# Substitutions in a minibinder against an LprI family protein

The target is a protein of the LprI lysozyme inhibitor family from Bowmanella denitrificans, possibly a single domain of it.

Target sequence: MRRLIAILVAGLAALPPFVHSSTPPVEKQSSQLRPGMHPSWDLDNDGINDCEKDGSCDHSVDYTKPRTINPSFDCSKAAQGTSEGIICSDAELALLDKQLADVYQAAWRQAKKPSRNTLRAMQRGWLKGRDECWKDPDRRACIKQAYQNRIQELQQMSADSTQK

Starting minibinder, 85 residues: NKEKKRMLRQGIRRIAEEIYEELKSRLGGSPSRDEIEDEIDRALEANEPAVRALVREYGDEDEDEDEELDHIMDDMYFMLLRRLS

Predicted starting complex, target first:
């Protein structure tokens, strides 16, 4: 009988439940956030300051100002319009850069000397690819994807090594 | 010890700045990525004895000298590459 299928179909359209407007309206523009909170404090765009998710909110912090997250490199040396400049002004990208640096260092420690030359050569090529994101119509998305892909790649390399 | 770590970082930063200024002068206005990478490799190889001397004097006593040197040289490479690109 088709009762299961009918139940599934019926269940979905129904209820606008209403109440959950927490999804689409949460945008980066400050006029759509809680008044005064800078968008960089809401990286997952749920309208809530990220510090409230882990209890790290600090009364001495001015959340109306851009969040400062230091990437793995010196932002005082980063020119505007470069990949580094974009990363330094973007809390999410800065976090990804810091995470990549940690995963690369872990891969470095795990590698033997011949594998370190290969790891360095791969990292050179990856950095070149990231820096070519200026050719992409959505440069920020290109950079973010490059970081996410490389982090996953390095984590997989480390996992494969420890299993063998 | 904090003082040794500070001295090591300070020395490494000084060598890296000297390399950066040399390479910025040598590479001219529009170097290719390959030219930048080759010049960094050359400059780091030429300065390896100076970096090793810093590691030997101020490095972590619990870490193998060659391991610490290789890590520092790799860090210097990417710091220079980011700045020159």
């Amino acid at each position: 009988m088709r009762r299961l299928i009918a139940i599934l179909v019926a269940g979905l359209a129904a209820l606008p439940p209403f109440v959950h407007s927490s999804t689409p309206p949460v945008e980066k523009q400050s006029s759509q956030l809680r008044p005064g909170m800078h968008p960089s404090w809401d990286l997952d765009n749920d309208g809530i300051n990220d510090c409230e998710k882990d209890g790290s909110c600090d009364h001495s912090v001015d959340y109306t100002k851009p969040r400062t997250i230091n990437p793995s490199f010196d932002c005082s040396k980063a020119a505007q319009g470069t990949s580094e400049g974009i990363i330094c002004s973007d809390a999410e990208l800065a976090l990804l850069d810091k995470q990549l640096a940690d995963v690369y260092q872990a891969a470095w420690r795990q590698a033997k000397k011949p594998s370190r030359n290969t790891l360095r050569a791969m990292q050179r090529g990856w950095l070149k690819g990231r820096d070519e994101c200026w050719k992409d119509p959505d440069r920020r998305a290109c950079i973010k994807q490059a970081y996410q892909n490389r982090i996953q790649e390095l984590q997989q390399m480390s996992a494969d090594s420890t299993q063998k | 010890n904090k003082e040794k770590k500070r001295m090591l970082r300070q020395g490494i930063r000084r060598i890296a700045e000297e390399i950066y200024e040399e390479l910025k002068s040598r590479l001219g206005g529009s170097p290719s990525r390959d030219e930048i990478e080759d010049e960094i490799d050359r400059a780091l190889e030429a300065n390896e004895p100076a970096v090793r001397a810093l590691v030997r004097e101020y490095g972590d006593e619990d870490e193998d000298e060659d391991e610490e040197l290789d890590h520092i040289m790799d860090d210097m490479y990417f710091m220079l590459l980011r700045r020159l690109s």

The site is mostly helical and rich in basic side chains. Target R116, R120, R124 and K128 lie near the nonpolar surfaces of Y104, W108 and L127. The binder meets them mainly through helix 3, with additional salt bridges from helices 1 and 2.

All structures and binding effects described here are computed, and none has been measured. Each round makes substitutions in the binder and compares the result with the reference, the best design up to that point.

## Round 1: L81->R + R83->K

Binder L81 rests against target L127, and binder R83 lies against the like-charged target K77. The variant underperforms the starting design by a wide margin in silico and has no reliable binding pose. Placing a charge against a leucine is the likelier cause, since lysine preserves the charge at 83.

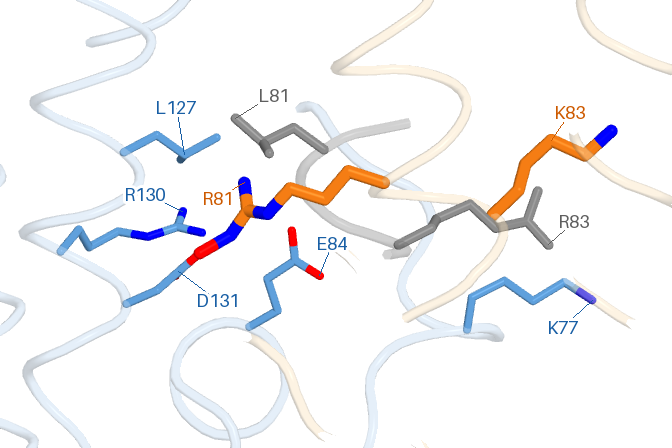
L81->R + R83->K near target K77, L127 and R130, with old side chains in gray, new ones in orange and target residues in blue. These views use one predicted model apiece and draw its polar contacts as dashes; only those that persist from model to model count as bonds in the text.

## Round 2: Y77->Q + F78->N

Binder Y77 contacts and hydrogen-bonds to target R124, while binder F78 lies against target R120, Q123 and R124. The pair is predicted to weaken binding greatly, and the binder cannot be placed with confidence. Aromatic rings can cover the long stems of these target side chains, which smaller amides probably do poorly.

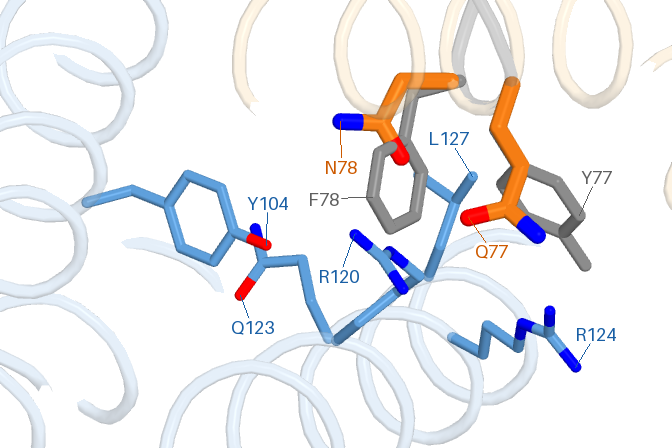
Overlay of Y77->Q + F78->N beside target R120, Q123 and R124.

## Round 3: E17->L + R82->K

Binder E17 forms a salt bridge with target K77. Binder R82 touches target F73 and E84, close to the like charge of target R130. The calculation strongly disfavors this variant and settles on no dependable pose. Leucine cannot keep the salt bridge, and lysine lacks arginine's flat, hydrogen-bonding head, so either could be responsible.

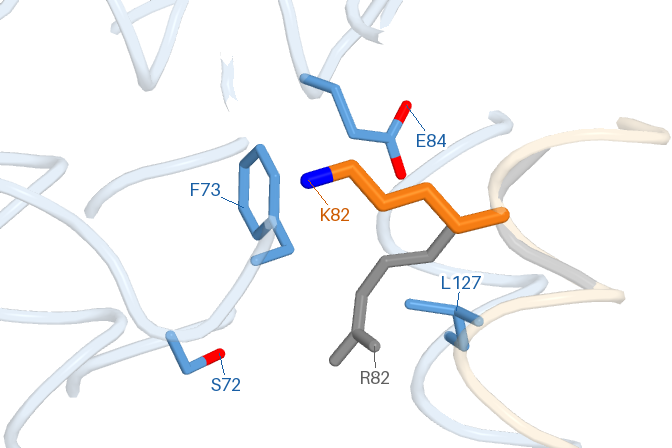
Overlay of R82->K beside target S72, F73 and E84.

## Round 4: R33->W + R83->E

In helix 2, binder R33 leans on target K128 and pairs with target D131, while binder R83 adjoins target K77. A much weaker binder is expected, with an uncertain placement. Glutamate should suit the neighboring lysine, which points tentatively to the loss of the D131 salt bridge.

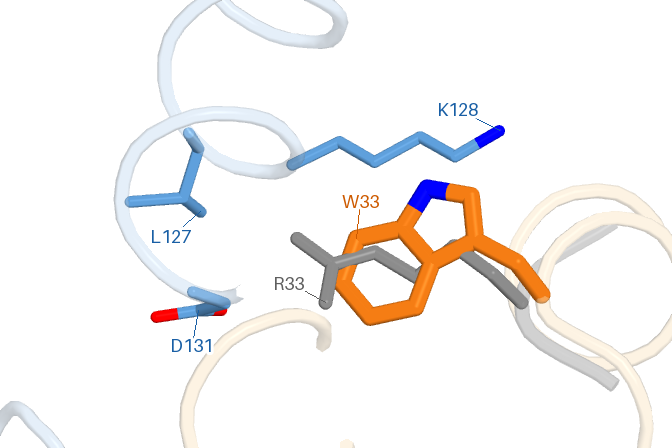
Overlay of R33->W beside target L127, K128 and D131.

## Round 5: A16->M + H71->Y

Binder A16 has no persistent target contact, and binder H71 touches target Q105. This variant outperforms the starting design in silico and becomes the reference. Y71 hydrogen-bonds to target Q105 and lies against it, as well as against target M1 and W108. Binder M16 stays off the interface. The larger ring and its hydroxyl plausibly supply the gain, though an indirect effect of M16 cannot be excluded.

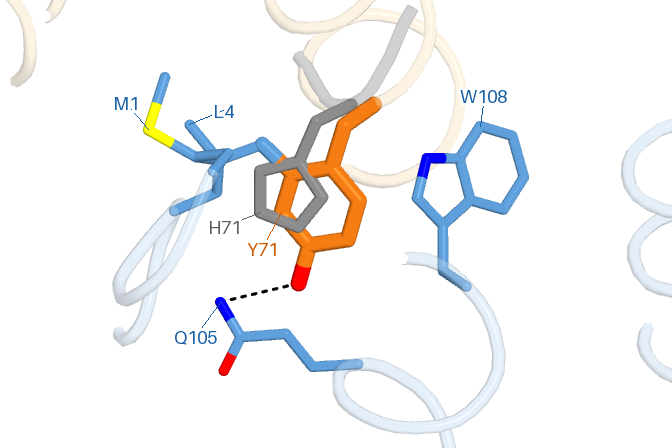
H71->Y with target M1, Q105 and W108.

## Round 6: E17->F + D74->N + D75->E

Binder E17 pairs with target K77. Binder D74 hydrogen-bonds to target Y104, touches W108 and forms a salt bridge with R120, whereas binder D75 has no regular partner. Together, the substitutions are predicted to weaken binding sharply.

F17 makes no lasting contact, and E75 only grazes target Y104. N74 keeps the Y104 and W108 contacts but not the R120 salt bridge. The binder shifts, and its D41 also parts from target R124. The combined loss of charge pairs may explain the result.

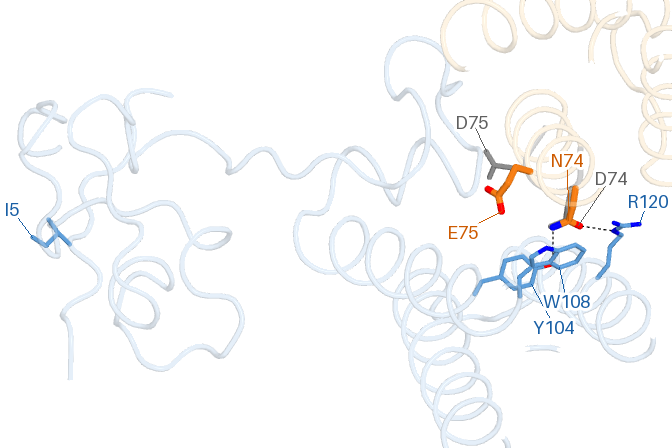
D74->N + D75->E with target Y104, W108 and R120.

## Round 7: Y77->E + M79->E + R82->Q

Binder Y77 rests on target R124, binder M79 on target F73, and binder R82 on target F73 and E84. The variant is disfavored by the calculation.

In a shifted pose, E77 touches target R120 and pairs with R124. Q82 contacts target F73 and L127 and hydrogen-bonds to R130, while E79 leaves the interface. Target K77 exchanges binder E17 and R83 for Y20 and E21, and binder E17 approaches the like-charged target D74. The new polar contacts apparently do not make up for the lost packing and the rearrangement.

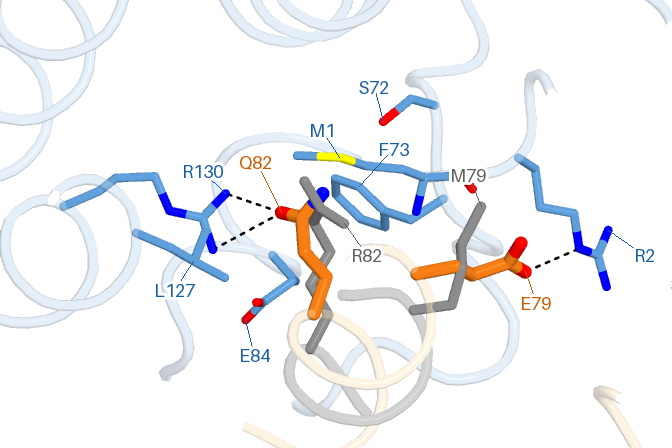
M79->E + R82->Q with target F73, E84, L127 and R130.

## Round 8: S25->R + F78->P

Binder S25 makes no consistent contact, while binder F78 covers target Q123 and R124. In silico the variant falls far below the reference, and no convincing complex emerges. Proline removes the ring and a backbone hydrogen bond, so it probably disrupts helix 3 as well as the contact.

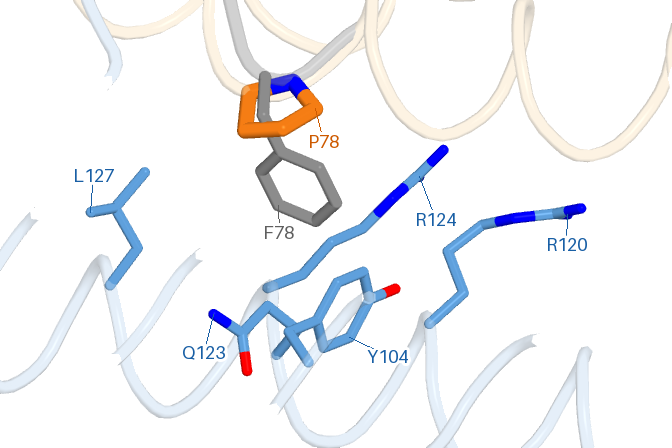
Overlay of F78->P beside target R120, Q123 and R124.

## Round 9: R33->E + L81->A

Binder R33 engages target K128 and D131, and binder L81 meets target L127. The design is expected to be a far weaker binder, and its pose is unresolved. Glutamate would face the like charge of D131, and alanine is probably too short to reach L127. Both readings agree with rounds 1 and 4, although neither substitution is isolated.

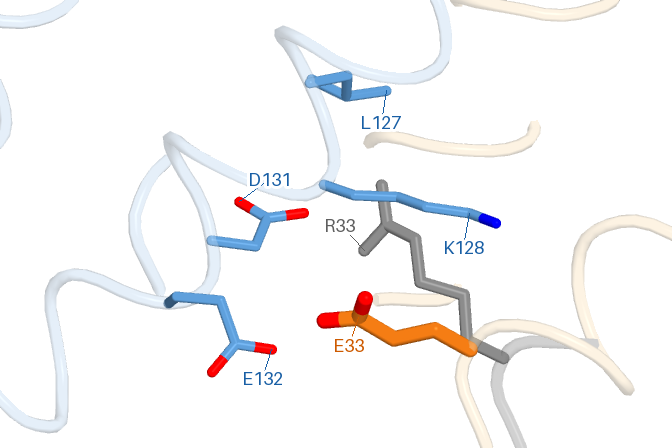
R33->E with target K128, D131 and E132.

## Round 10: E67->M + F78->V

Binder E67 forms salt bridges with target K113 and R116, and binder F78 sits against target Q123 and R124. The pair is heavily disfavored by the calculation, which yields no trustworthy pose. Methionine cannot pair with the basic residues. Valine is nonpolar but small and poorly suited to helices, so hydrophobicity alone may not suffice at 78.

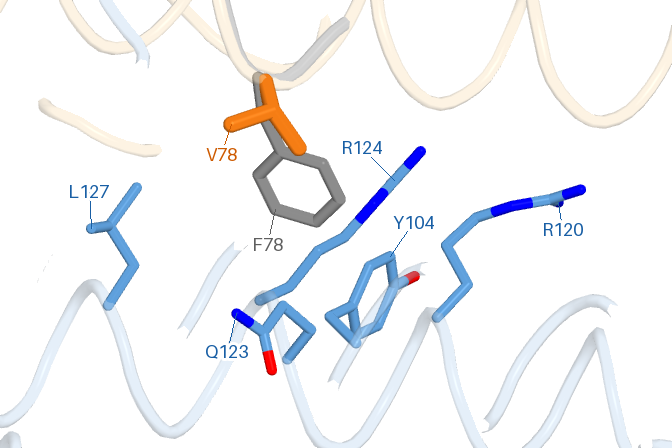
Overlay of F78->V beside target R120, Q123 and R124.

## Round 11: D70->F + I72->F

Binder D70 touches target W108, and binder I72 touches target L4. Binding is predicted to weaken severely, with no well-defined placement. The added rings may crowd the interface, and F70 removes an acid from a basic neighborhood, but there are no modelled contacts to test either idea.

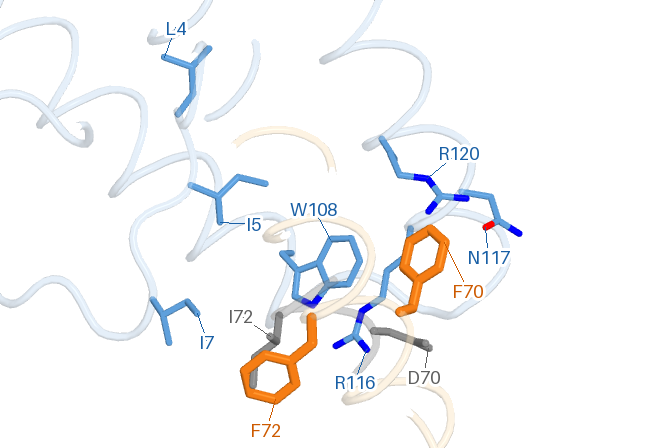
D70->F + I72->F with target L4, W108 and R116.

## Round 12: K5->D + R82->Y

Binder K5 lies near the like-charged target R3. Binder R82 contacts target F73 and E84, with R130 nearby. This variant underperforms the reference in silico.

D5 finds no stable partner, while Y82 keeps the F73 and E84 contacts and adds target L127. Two repulsions disappear, so the contacts do not readily explain the decline. A positive charge near target E84 may matter, although the lysine of round 3 suggests that shape could matter too.

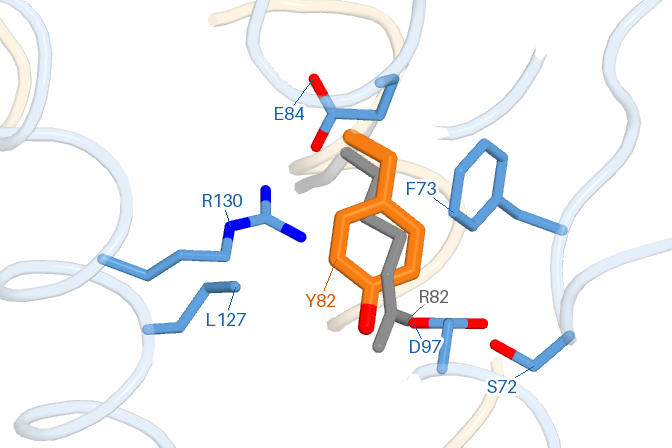
R82->Y with target F73, E84, L127 and R130.

## Round 13: Y77->F + F78->K + R82->V

Binder Y77 and F78 share target R124, F78 also meets Q123, and binder R82 lies on target F73 and E84. The calculation strongly disfavors the combination and leaves its pose in doubt. Removing the hydroxyl at 77 is conservative. More likely liabilities are a lysine among target arginines and a valine too short to replace R82.

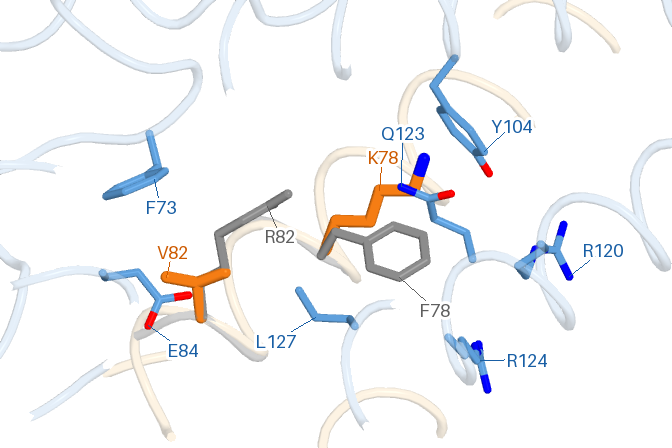
Overlay of F78->K + R82->V beside target F73, E84, R120 and R124.

## Round 14: E68->L + M76->I + Y77->E

Binder E68 touches target M1, binder M76 has no sustained contact, and binder Y77 rests on target R124. The variant is expected to bind much more weakly and adopts no credible pose. E77 was compatible with a defined pose in round 7, so it may not account for this alone. The branched isoleucine could also unsettle helix 3.

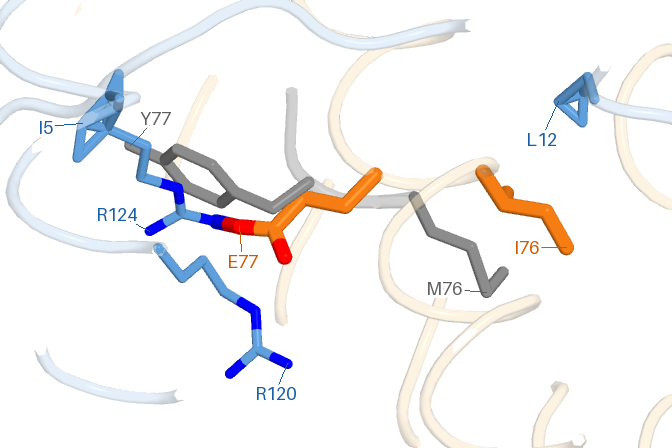
M76->I + Y77->E with target I5, R120 and R124.

## Round 15: K5->R + E68->L + D74->N

Binder K5 is close to target R3, and binder E68 touches target M1. Binder D74 contacts target Y104 and W108 and pairs with R120. The variant far outperforms the reference in silico and replaces it.

Neither R5 nor L68 holds a target contact. N74 retains the Y104 hydrogen bond and the W108 contact, but gives up the salt bridge. As the binder shifts, its D41 moves from target R124 to R120, and its E37 takes up R124.

Helix 2 now pairs with both arginines, which may underlie the gain. Such compensation is absent in round 6, where D74->N also appears. E68->L likewise features in the disfavored round 14, so credit belongs to the combination.

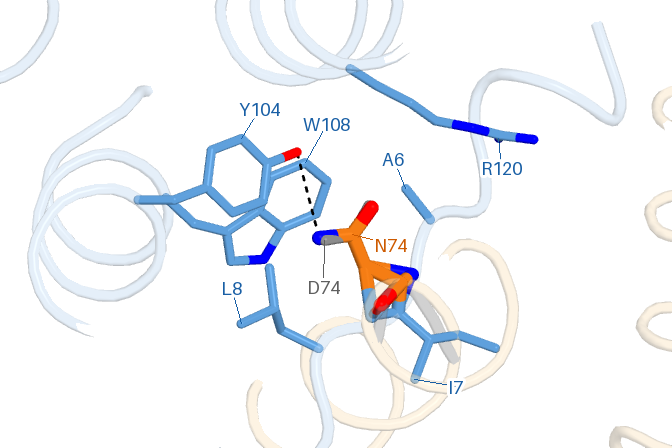
Overlay of D74->N beside target Y104, W108 and R120.

## Round 16: E67->D + N74->D + F78->W

Binder E67 pairs with target R116, and binder N74 contacts target Y104 and W108. Binder F78 nestles among target Y104, R120, Q123 and R124. These substitutions are predicted to weaken binding by a large margin.

D67 keeps its salt bridge and D74 regains target R120. W78 trades target Y104 for L127. The pose moves: binder D41 returns to target R124, and binder E37 leaves R124 to join D34 at target K128. The larger ring or the restored acid may undo the arrangement of round 15, but the contacts do not distinguish them.

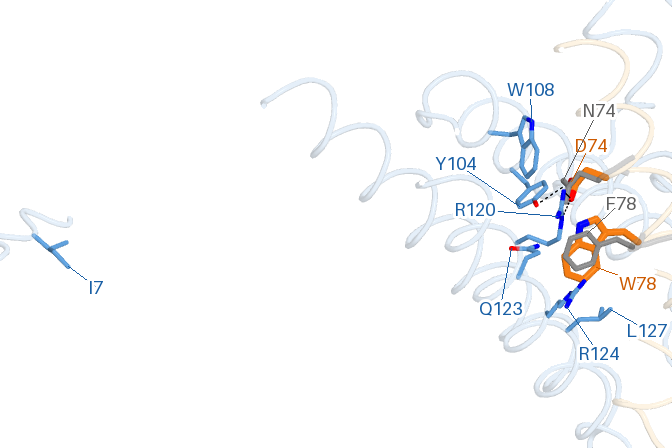
N74->D + F78->W with target Y104, R120, R124 and L127.

## The resulting design

The best design is that of round 15, carrying K5->R + A16->M + E68->L + H71->Y + D74->N. It has a confidently modelled interface and is expected to be a much stronger binder than the starting design.

Final sequence: NKEKRRMLRQGIRRIMEEIYEELKSRLGGSPSRDEIEDEIDRALEANEPAVRALVREYGDEDEDEDELLDYIMNDMYFMLLRRLS

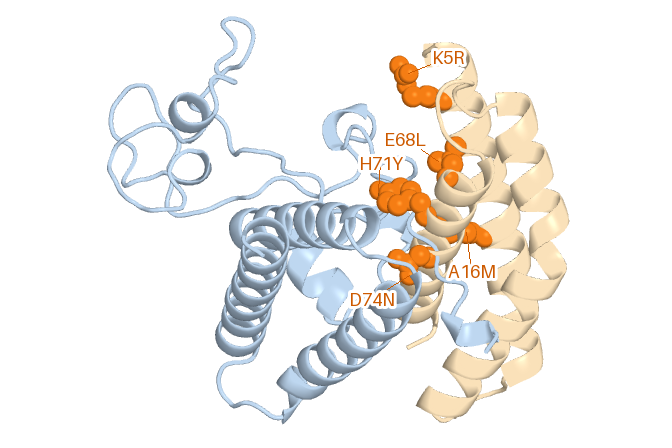
The final complex, with the target in pale blue, the binder in pale orange and substituted side chains as orange spheres.

## What the target asks of a binder

The predictions favor a nonpolar face on helix 3, with binder Y77 and F78 against target R120 and R124, M79 on target F73, and L81 on target L127. Tyrosine at 71 and asparagine at 74 provide hydrogen bonds to target Q105 and Y104, the asparagine being favored only in a design where helix 2 takes over R120.

Around this face, the predictions favor complementary charges. Binder E37, D41, E67 and D70 serve target R124, R120 and R116, while binder E17 pairs with target K77 and binder R33 with target D131. In the final model, binder R82 forms salt bridges with target E84 and D97 and hydrogen bonds with S72 and Y147, despite the nearby R130.

The calculation disfavors every tested variant that replaces F78, whether with a smaller, charged or larger residue, and every one that alters E17, R33, E67, Y77, L81 or R82. Proline within helix 3 and paired phenylalanines at 70 and 72 also appear best avoided. Because all substitutions are made in groups, these preferences remain inferences.